# Designing a nanobody against a Paenibacillus macerans sensor histidine kinase

Target, the sensor histidine kinase or a domain of it: MLVCLSTTLQYTVKNKRELVAFGDDIAWLKSYLHIMEQRYCGVFEARYELDLIPPDCKVPKMFLQPIVENAIIHGFALRTSGGLLRITGHEAEGALVFTVEDNGQGMDEETLASALNPEAPGVGMANVLNRIKLLYGEAYGVKSRSARDQGTRVTVRLPKRT

Starting nanobody, numbered sequentially like the target: QVQLAESGGGLVQPGGSLRLSCSASGGIIYPYTEGWYRQAPGKQRELVASIYPSPNGATNYADSVKGRFTISRDNVEKRVYLEMNNLKPEDTAVYYCNADDGWDEYWGQGTQVTVSS

A model of the two together, with the target as the first chain:
Amino acid sequence: MLVCLSTTLQYTVKNKRELVAFGDDIAWLKSYLHIMEQRYCGVFEARYELDLIPPDCKVPKMFLQPIVENAIIHGFALRTSGGLLRITGHEAEGALVFTVEDNGQGMDEETLASALNPEAPGVGMANVLNRIKLLYGEAYGVKSRSARDQGTRVTVRLPKRT
Amino acid sequence: QVQLAESGGGLVQPGGSLRLSCSASGGIIYPYTEGWYRQAPGKQRELVASIYPSPNGATNYADSVKGRFTISRDNVEKRVYLEMNNLKPEDTAVYYCNADDGWDEYWGQGTQVTVSS
């Protein structure tokens, strides 16, 4: 727990409860992913479809970071090229819905269930889920879908707030 | 409210063919998977075929239909099809369209397929 949380936060100031404008947060994420594309020697590329999200909406600072890190580190671990990381967002029924989708190795049902356990190794997604539940309640959160060799989609649902 | 609707069911003789179609109304679904399930009287609902939308486009089939059924998707029309060839009496069932967007699952009301001589 503390190691995974520390790794997620080592990059930033210790303001993990801070709400920020989405436009600022996504600009940071895009810069981070550009660096990671270079570090991984073109194993993957990131694509964004986020035009439908108002940039002044408030989101938890760096809420997508652990999710994209999991996709890169675990989803593309065995891939040498052709990796695609798609980050999309839209509105649905008064909520913001974000997806992080990779075409990586994926997980079977048993492995996916373990990855969402907050007491297991690799707890980055569980930490994001817990933060969102603490801030906004049970109507919001994180869900994942995965299948072996079909990649993983992580879906984040937040309230729309400015 | 987003709803799925199936069409193309009916009565056909053994060895015949049918094409099922599915589309959404009342909104847009951003699917992670789409598929067809079937349920015969007195049996549990079973997966027939599934498809992962682009870019991968991977498909999966139940063993009982491999080589006879083909799932496909028209990404422009956002419709999912099931081509059913060489139909057998054991294919008789209600066929349901399904989509999973990563948060919710959506189901159609079903369309009857009857294979009888």

All structures and changes in binding described here are computational predictions, untested by experiment.

## CDR3 and CDR2

The first trial made G102D and W103E in the binder's CDR3, and the variant was predicted to bind much more weakly. W103 had rested against target G141, V142, K143, T155 and R157, with a backbone hydrogen bond to K143, while G102 had only grazed the target. The variant could not be placed reliably. Trading a broad aromatic ring for a charged group may have removed an anchor, although either mutation could have contributed. The starting sequence remained the working design.

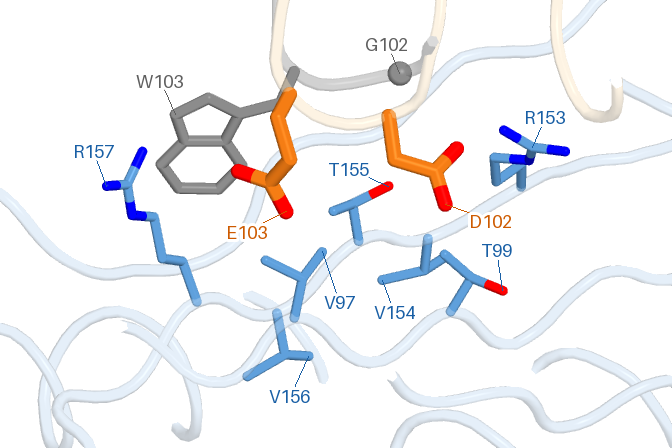
W103E and G102D laid onto the earlier pose near target R153, T155 and R157, with old side chains gray, new ones orange and target residues blue. Each close-up shows one of several predicted models, with close polar atoms joined by dashes; the text goes by what most predictions agree on, which may be fewer bonds.

Y52H and N56T, both in CDR2, were computed to be strongly unfavorable. Binder Y52 had lain against target A147 and Q150, and binder N56 had brushed target N103 and Q150. Again no dependable pose emerged. The smaller, more polar histidine may have covered that surface less well than tyrosine, but the threonine's effect could not be separated out.

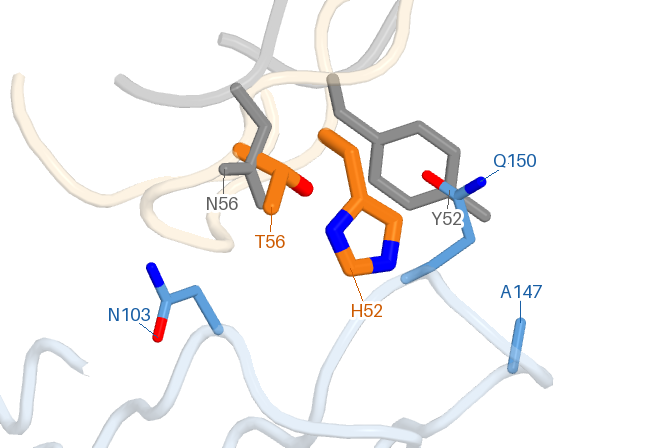
Y52H and N56T with target N103, A147 and Q150.

With S54T and P55I in CDR2, predicted affinity was higher. Neither original residue had made a lasting contact. Now binder T54 hydrogen-bonded to target E101, and binder I55 settled against target E101 and N103. Threonine keeps serine's hydroxyl, while isoleucine offers a branched hydrophobic side chain and frees the backbone from proline's ring. Together they apparently put an idle stretch of loop to use, and both entered the working design.

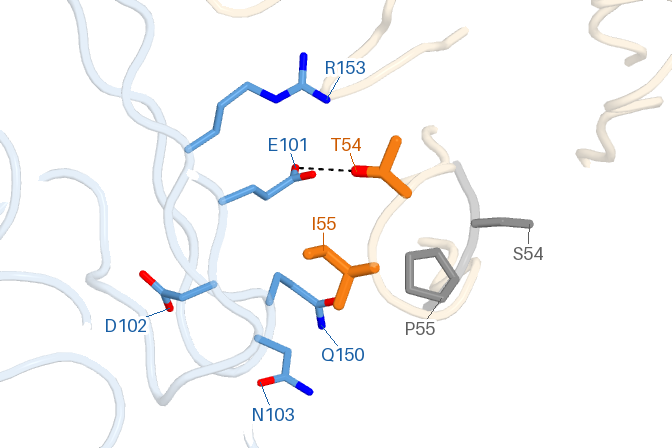
P55I and S54T near target E101, N103 and Q150, with the old binder laid onto the new pose.

## CDR1 and CDR3 along the target's strands

P31N in CDR1, combined with W103E, was predicted to impair binding severely. Binder P31 had made a backbone hydrogen bond to target R153, and W103 had covered the stretch from target Y140 to K143 as well as T155 and R157. The resulting pose was too uncertain to interpret. Since the first trial had also included W103E, losing the tryptophan was a plausible common cause.

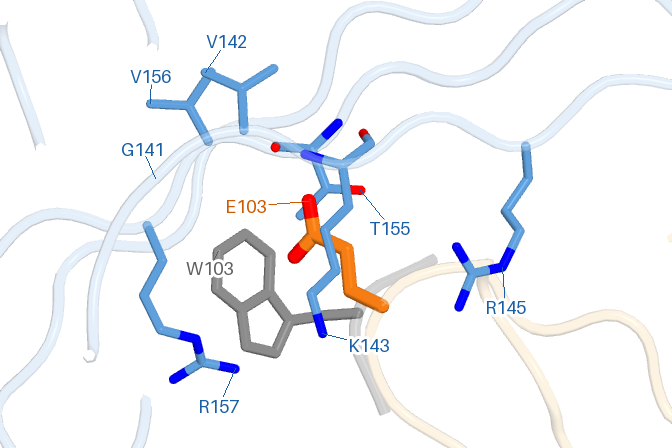
W103E laid onto the earlier pose, beside target G141, V142, K143, T155 and R157.

The next trial paired Y32L in CDR1 with G102D, and predicted affinity was far lower. Binder Y32 had contacted target R145, S146 and R153 and hydrogen-bonded to the backbone of A147 and G151. Leucine retained only the arginine contacts. The new aspartate formed a salt bridge with R145 and hydrogen bonds to K143 and T155, but the pose shifted and binder D100 lost its own bridge to R145. The added charge may have displaced an existing partner rather than supplemented it.

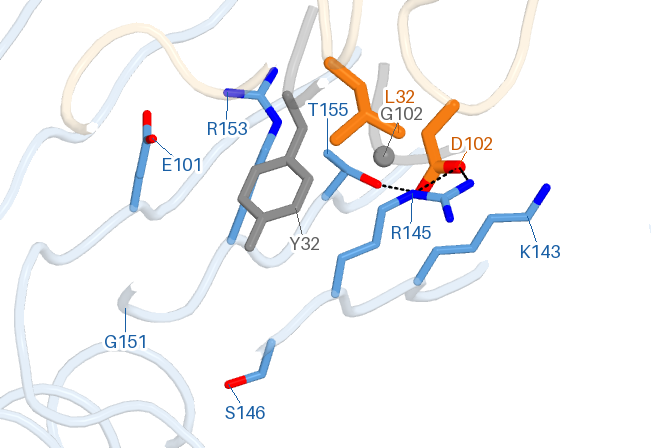
Y32L and G102D with target K143, R145, S146, G151, R153 and T155.

A variant carrying P31W and G102E was predicted to bind worse. Binder W31 reached target E49, R86, T88 and E101 in place of proline's backbone bond, and binder E102 formed salt bridges with target R145 and R153. However, the binder moved: its Y30 left target H90 and R153, and its Y32 left R145. The larger side chains seem to have been accommodated at the expense of the original CDR1 fit.

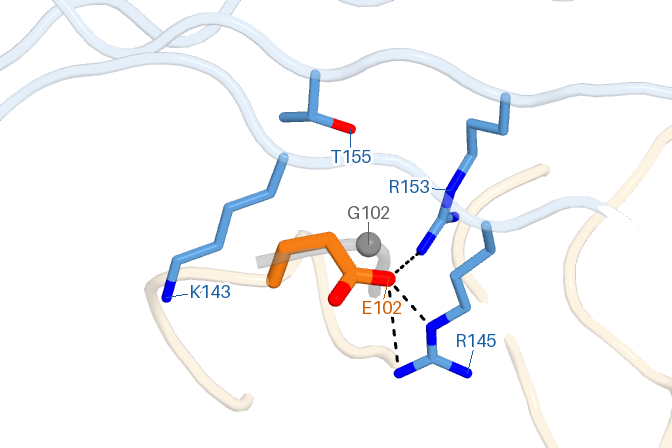
G102E among target K143, R145, R153 and T155.

## The CDR2 loop and its surroundings

N56S and A58G in CDR2 were predicted to improve binding. Both original residues had only skimmed target Q150. Binder S56 now lay against it and formed a hydrogen bond, G58 bonded to it through the backbone, and I55 gained contact with target L84. Smaller residues may have let the loop approach the glutamine's amide, which can both donate and accept hydrogen bonds. The pair was carried forward.

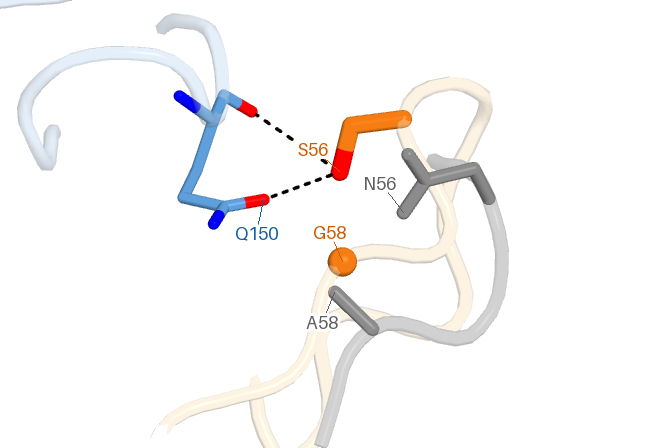
N56S and A58G beside target Q150.

Combining T59N in CDR2 with G102A in CDR3 gave a design predicted to bind far worse. The binder's faint contact from position 59 to target Q150 disappeared, while its A102 met target R145. Hydrogen bonds were lost from binder S56 to Q150 and from the binder's D101 backbone to R153, although I55 gained a backbone bond to target E101. Even a methyl group at 102 might disturb a loop shape that glycine permits, but T59N could also have been responsible.

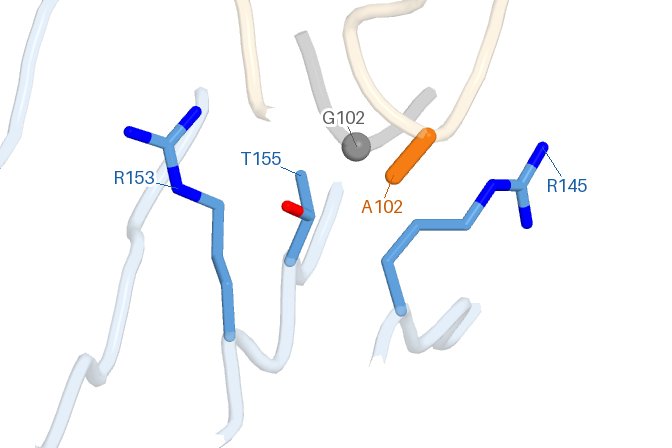
G102A near target R145, R153 and T155.

P53L in CDR2 and D104N in CDR3 came next, and the variant was predicted to bind more tightly. Neither position had engaged the target steadily, and binder N104 still did not. Binder L53 made a backbone hydrogen bond to target R153, T54 bonded to Q150, and the I55 and G57 backbones bonded to target E101 and Q150, respectively. In exchange, binder Y30 lost its bond to R153, and Y32 let go of S146 and A147. Removing proline may have let CDR2 settle more favorably, though an indirect benefit from neutralizing D104 could not be excluded. Both mutations joined the working design.

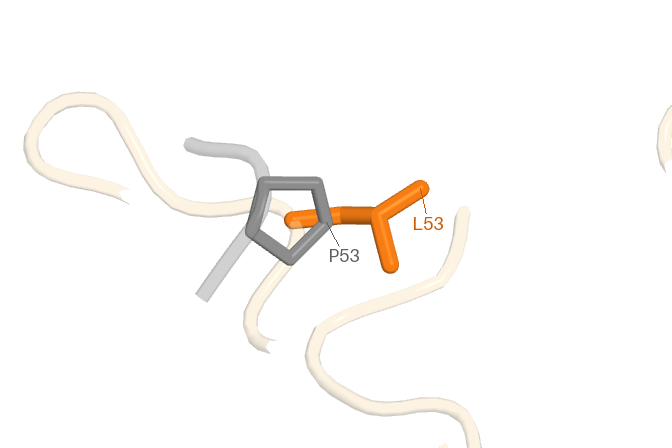
P53L, with no target residue close enough to be drawn.

## Around target R145 and R153

Y32L and G102D were tried again on this updated working design and were computed to be unfavorable. Binder L32 touched target T99 and R153 but gave up tyrosine's contact with R145. The aspartate bridged both arginines and hydrogen-bonded to K143 and T155. Meanwhile, binder P31 lost its bond to R153, and Y52 lost A147 and Q150. Attractive charge pairs apparently did not make up for disruption in the other loops.

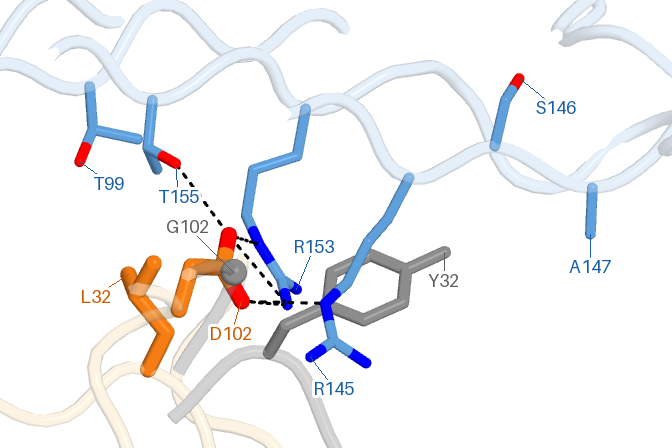
G102D and Y32L with target T99, R145, R153 and T155.

Predicted affinity was also lower with Y30D and Y32F in CDR1. Binder D30 made a backbone bond to target R153 but lacked tyrosine's contact with H90. Binder F32 preserved the ring's contacts with R145 and R153 and added S146, while W103 lost its backbone bond to K143. Because phenylalanine retained so much, losing the ring at position 30 was a reasonable suspect, though the missing hydroxyl at 32 might also have mattered.

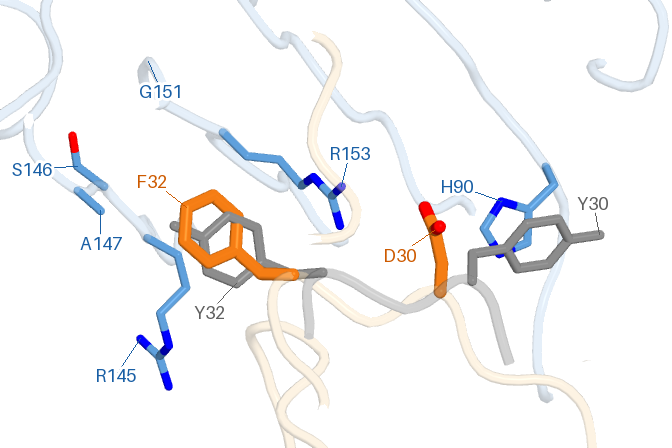
Y32F and Y30D with target H90, R145, S146 and R153.

The CDR3 pair G102E and W103E was predicted to impair binding greatly. Binder E102 spread across target K143 to R145 and T155 and formed a salt bridge with R153. Binder E103, however, touched only K143, giving up the rest of the tryptophan's footprint. Some earlier CDR1 contacts returned without rescuing the design. Despite the basic residues nearby, this patch seemed to need broad coverage more than negative charge.

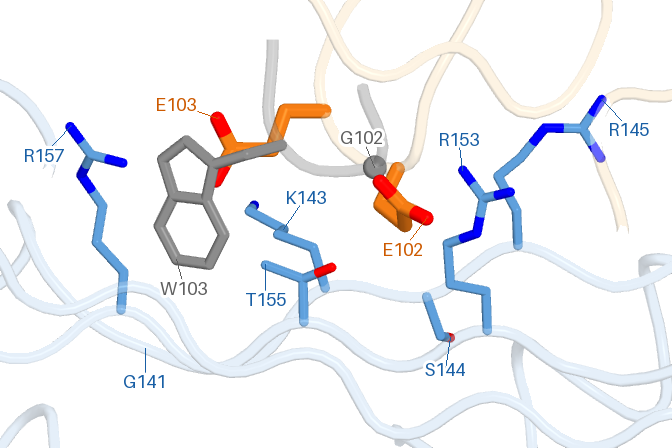
W103E and G102E with target G141, K143, R145, R153, T155 and R157.

Y32Q in CDR1 with T54E in CDR2 was predicted to bind much more weakly. Binder Q32 hydrogen-bonded to target T99, R153 and T155 but left R145. Binder E54 exchanged threonine's bond to Q150 for a salt bridge with R153, which also put it close to target E101. Repulsion between the glutamates may have offset that bridge, and binder P31 and Y52 lost their contacts as well.

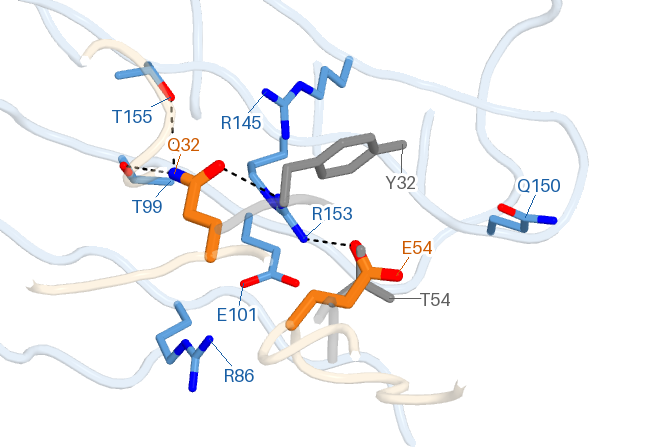
Y32Q and T54E with target T99, E101, R145, Q150, R153 and T155.

## The patches at target Q150 and K143

Y52S and L53W in CDR2 were computed to be highly unfavorable. Serine kept none of binder Y52's contacts with target A147 and Q150, and the backbone bond from binder position 53 moved from target R153 to R86. Binder P31, Y32 and T54 also lost interactions. As with histidine earlier, a smaller residue at 52 may have left the patch uncovered, although the bulky tryptophan could itself have distorted the loop.

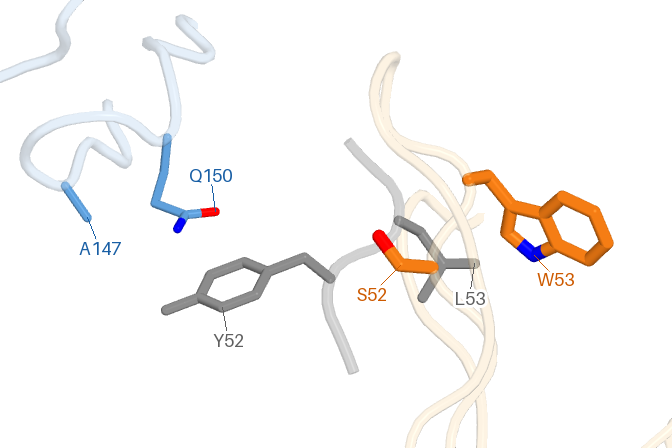
L53W and Y52S near target A147 and Q150.

With G102D and W103F in CDR3, predicted affinity was much lower. Binder F103 still met target G141, K143, T155 and R157, but lost Y140, V142 and the backbone bond to K143. The aspartate again bridged R145 and R153, while binder L53 lost its bond to R153 and D100 no longer lay against R145. A smaller aromatic ring may be an incomplete substitute for tryptophan, but G102D had also appeared in unfavorable variants that kept W103.

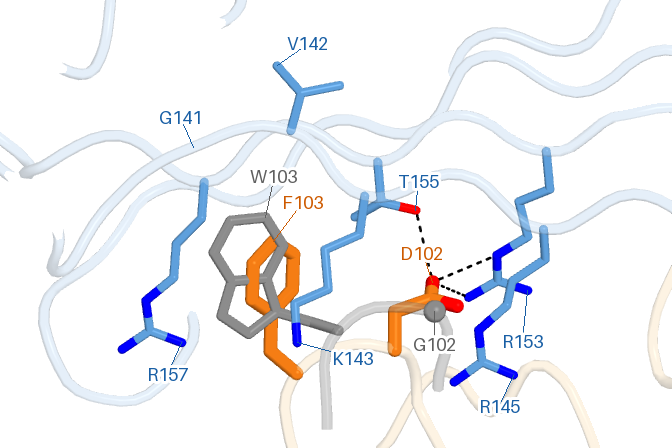
W103F and G102D with target G141, V142, K143, R145, R153, T155 and R157.

G57N in CDR2 and D100W in CDR3 yielded a variant predicted to bind far more weakly. Binder N57 lacked glycine's backbone bond to target Q150. Binder W100 lay across target K143 to R145 and R153 but could not reproduce aspartate's salt bridge with R145. The pose shifted, and binder P31 and L53 both lost their bonds to R153. The extra bulk apparently did not repay the loss of these specific polar interactions.

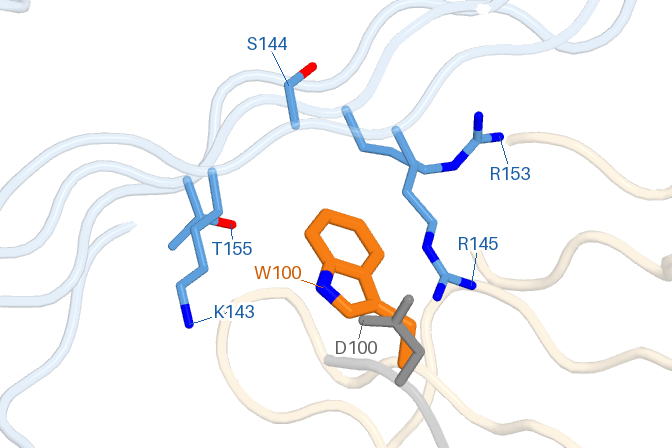
D100W with target K143, S144, R145, R153 and T155.

## What this target wants from a binder

The best design carried P53L, S54T, P55I, N56S, A58G and D104N. It was predicted to bind far better than the start, with a confidently modelled interface.

Final nanobody: QVQLAESGGGLVQPGGSLRLSCSASGGIIYPYTEGWYRQAPGKQRELVASIYLTISGGTNYADSVKGRFTISRDNVEKRVYLEMNNLKPEDTAVYYCNADDGWNEYWGQGTQVTVSS

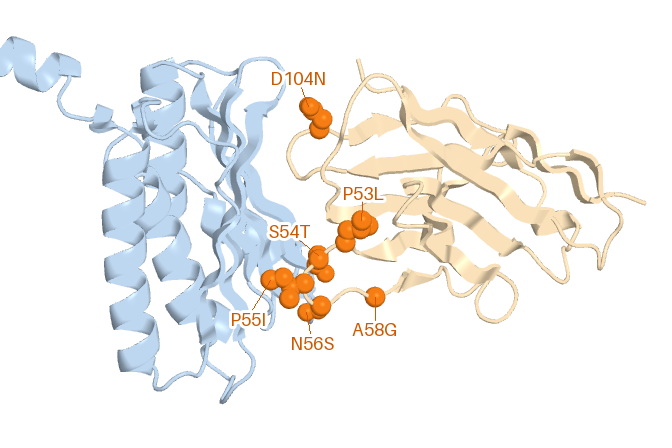
The final complex, with the target pale blue, the binder pale orange and side chains that differ from the start as orange spheres.

Every trial changed a pair of residues, so preferences at individual positions remain inferences. The predictions favor keeping the binder's aromatic residues: W103 over target Y140 to K143, T155 and R157; Y32 against R145 and R153; Y52 against A147 and Q150; and Y30 against H90. They also favor an acidic D100 opposite target R145, and backbone hydrogen bonds from binder P31 and L53 to target R153.

The predicted gains centered on CDR2. There the models favor leucine over proline at 53, a hydrophobic I55 against target L84, R86 and E101 to N103, and small, uncharged residues (T54, S56, G57 and G58) around target Q150.

The predictions argue against shrinking the aromatic residues, placing an acid at binder position 54 beside target E101, or adding bulk at 31 or 100. They also favor leaving glycine at binder position 102. Every variant that replaced it was predicted to bind worse, even when the new side chain formed salt bridges with the target's arginines.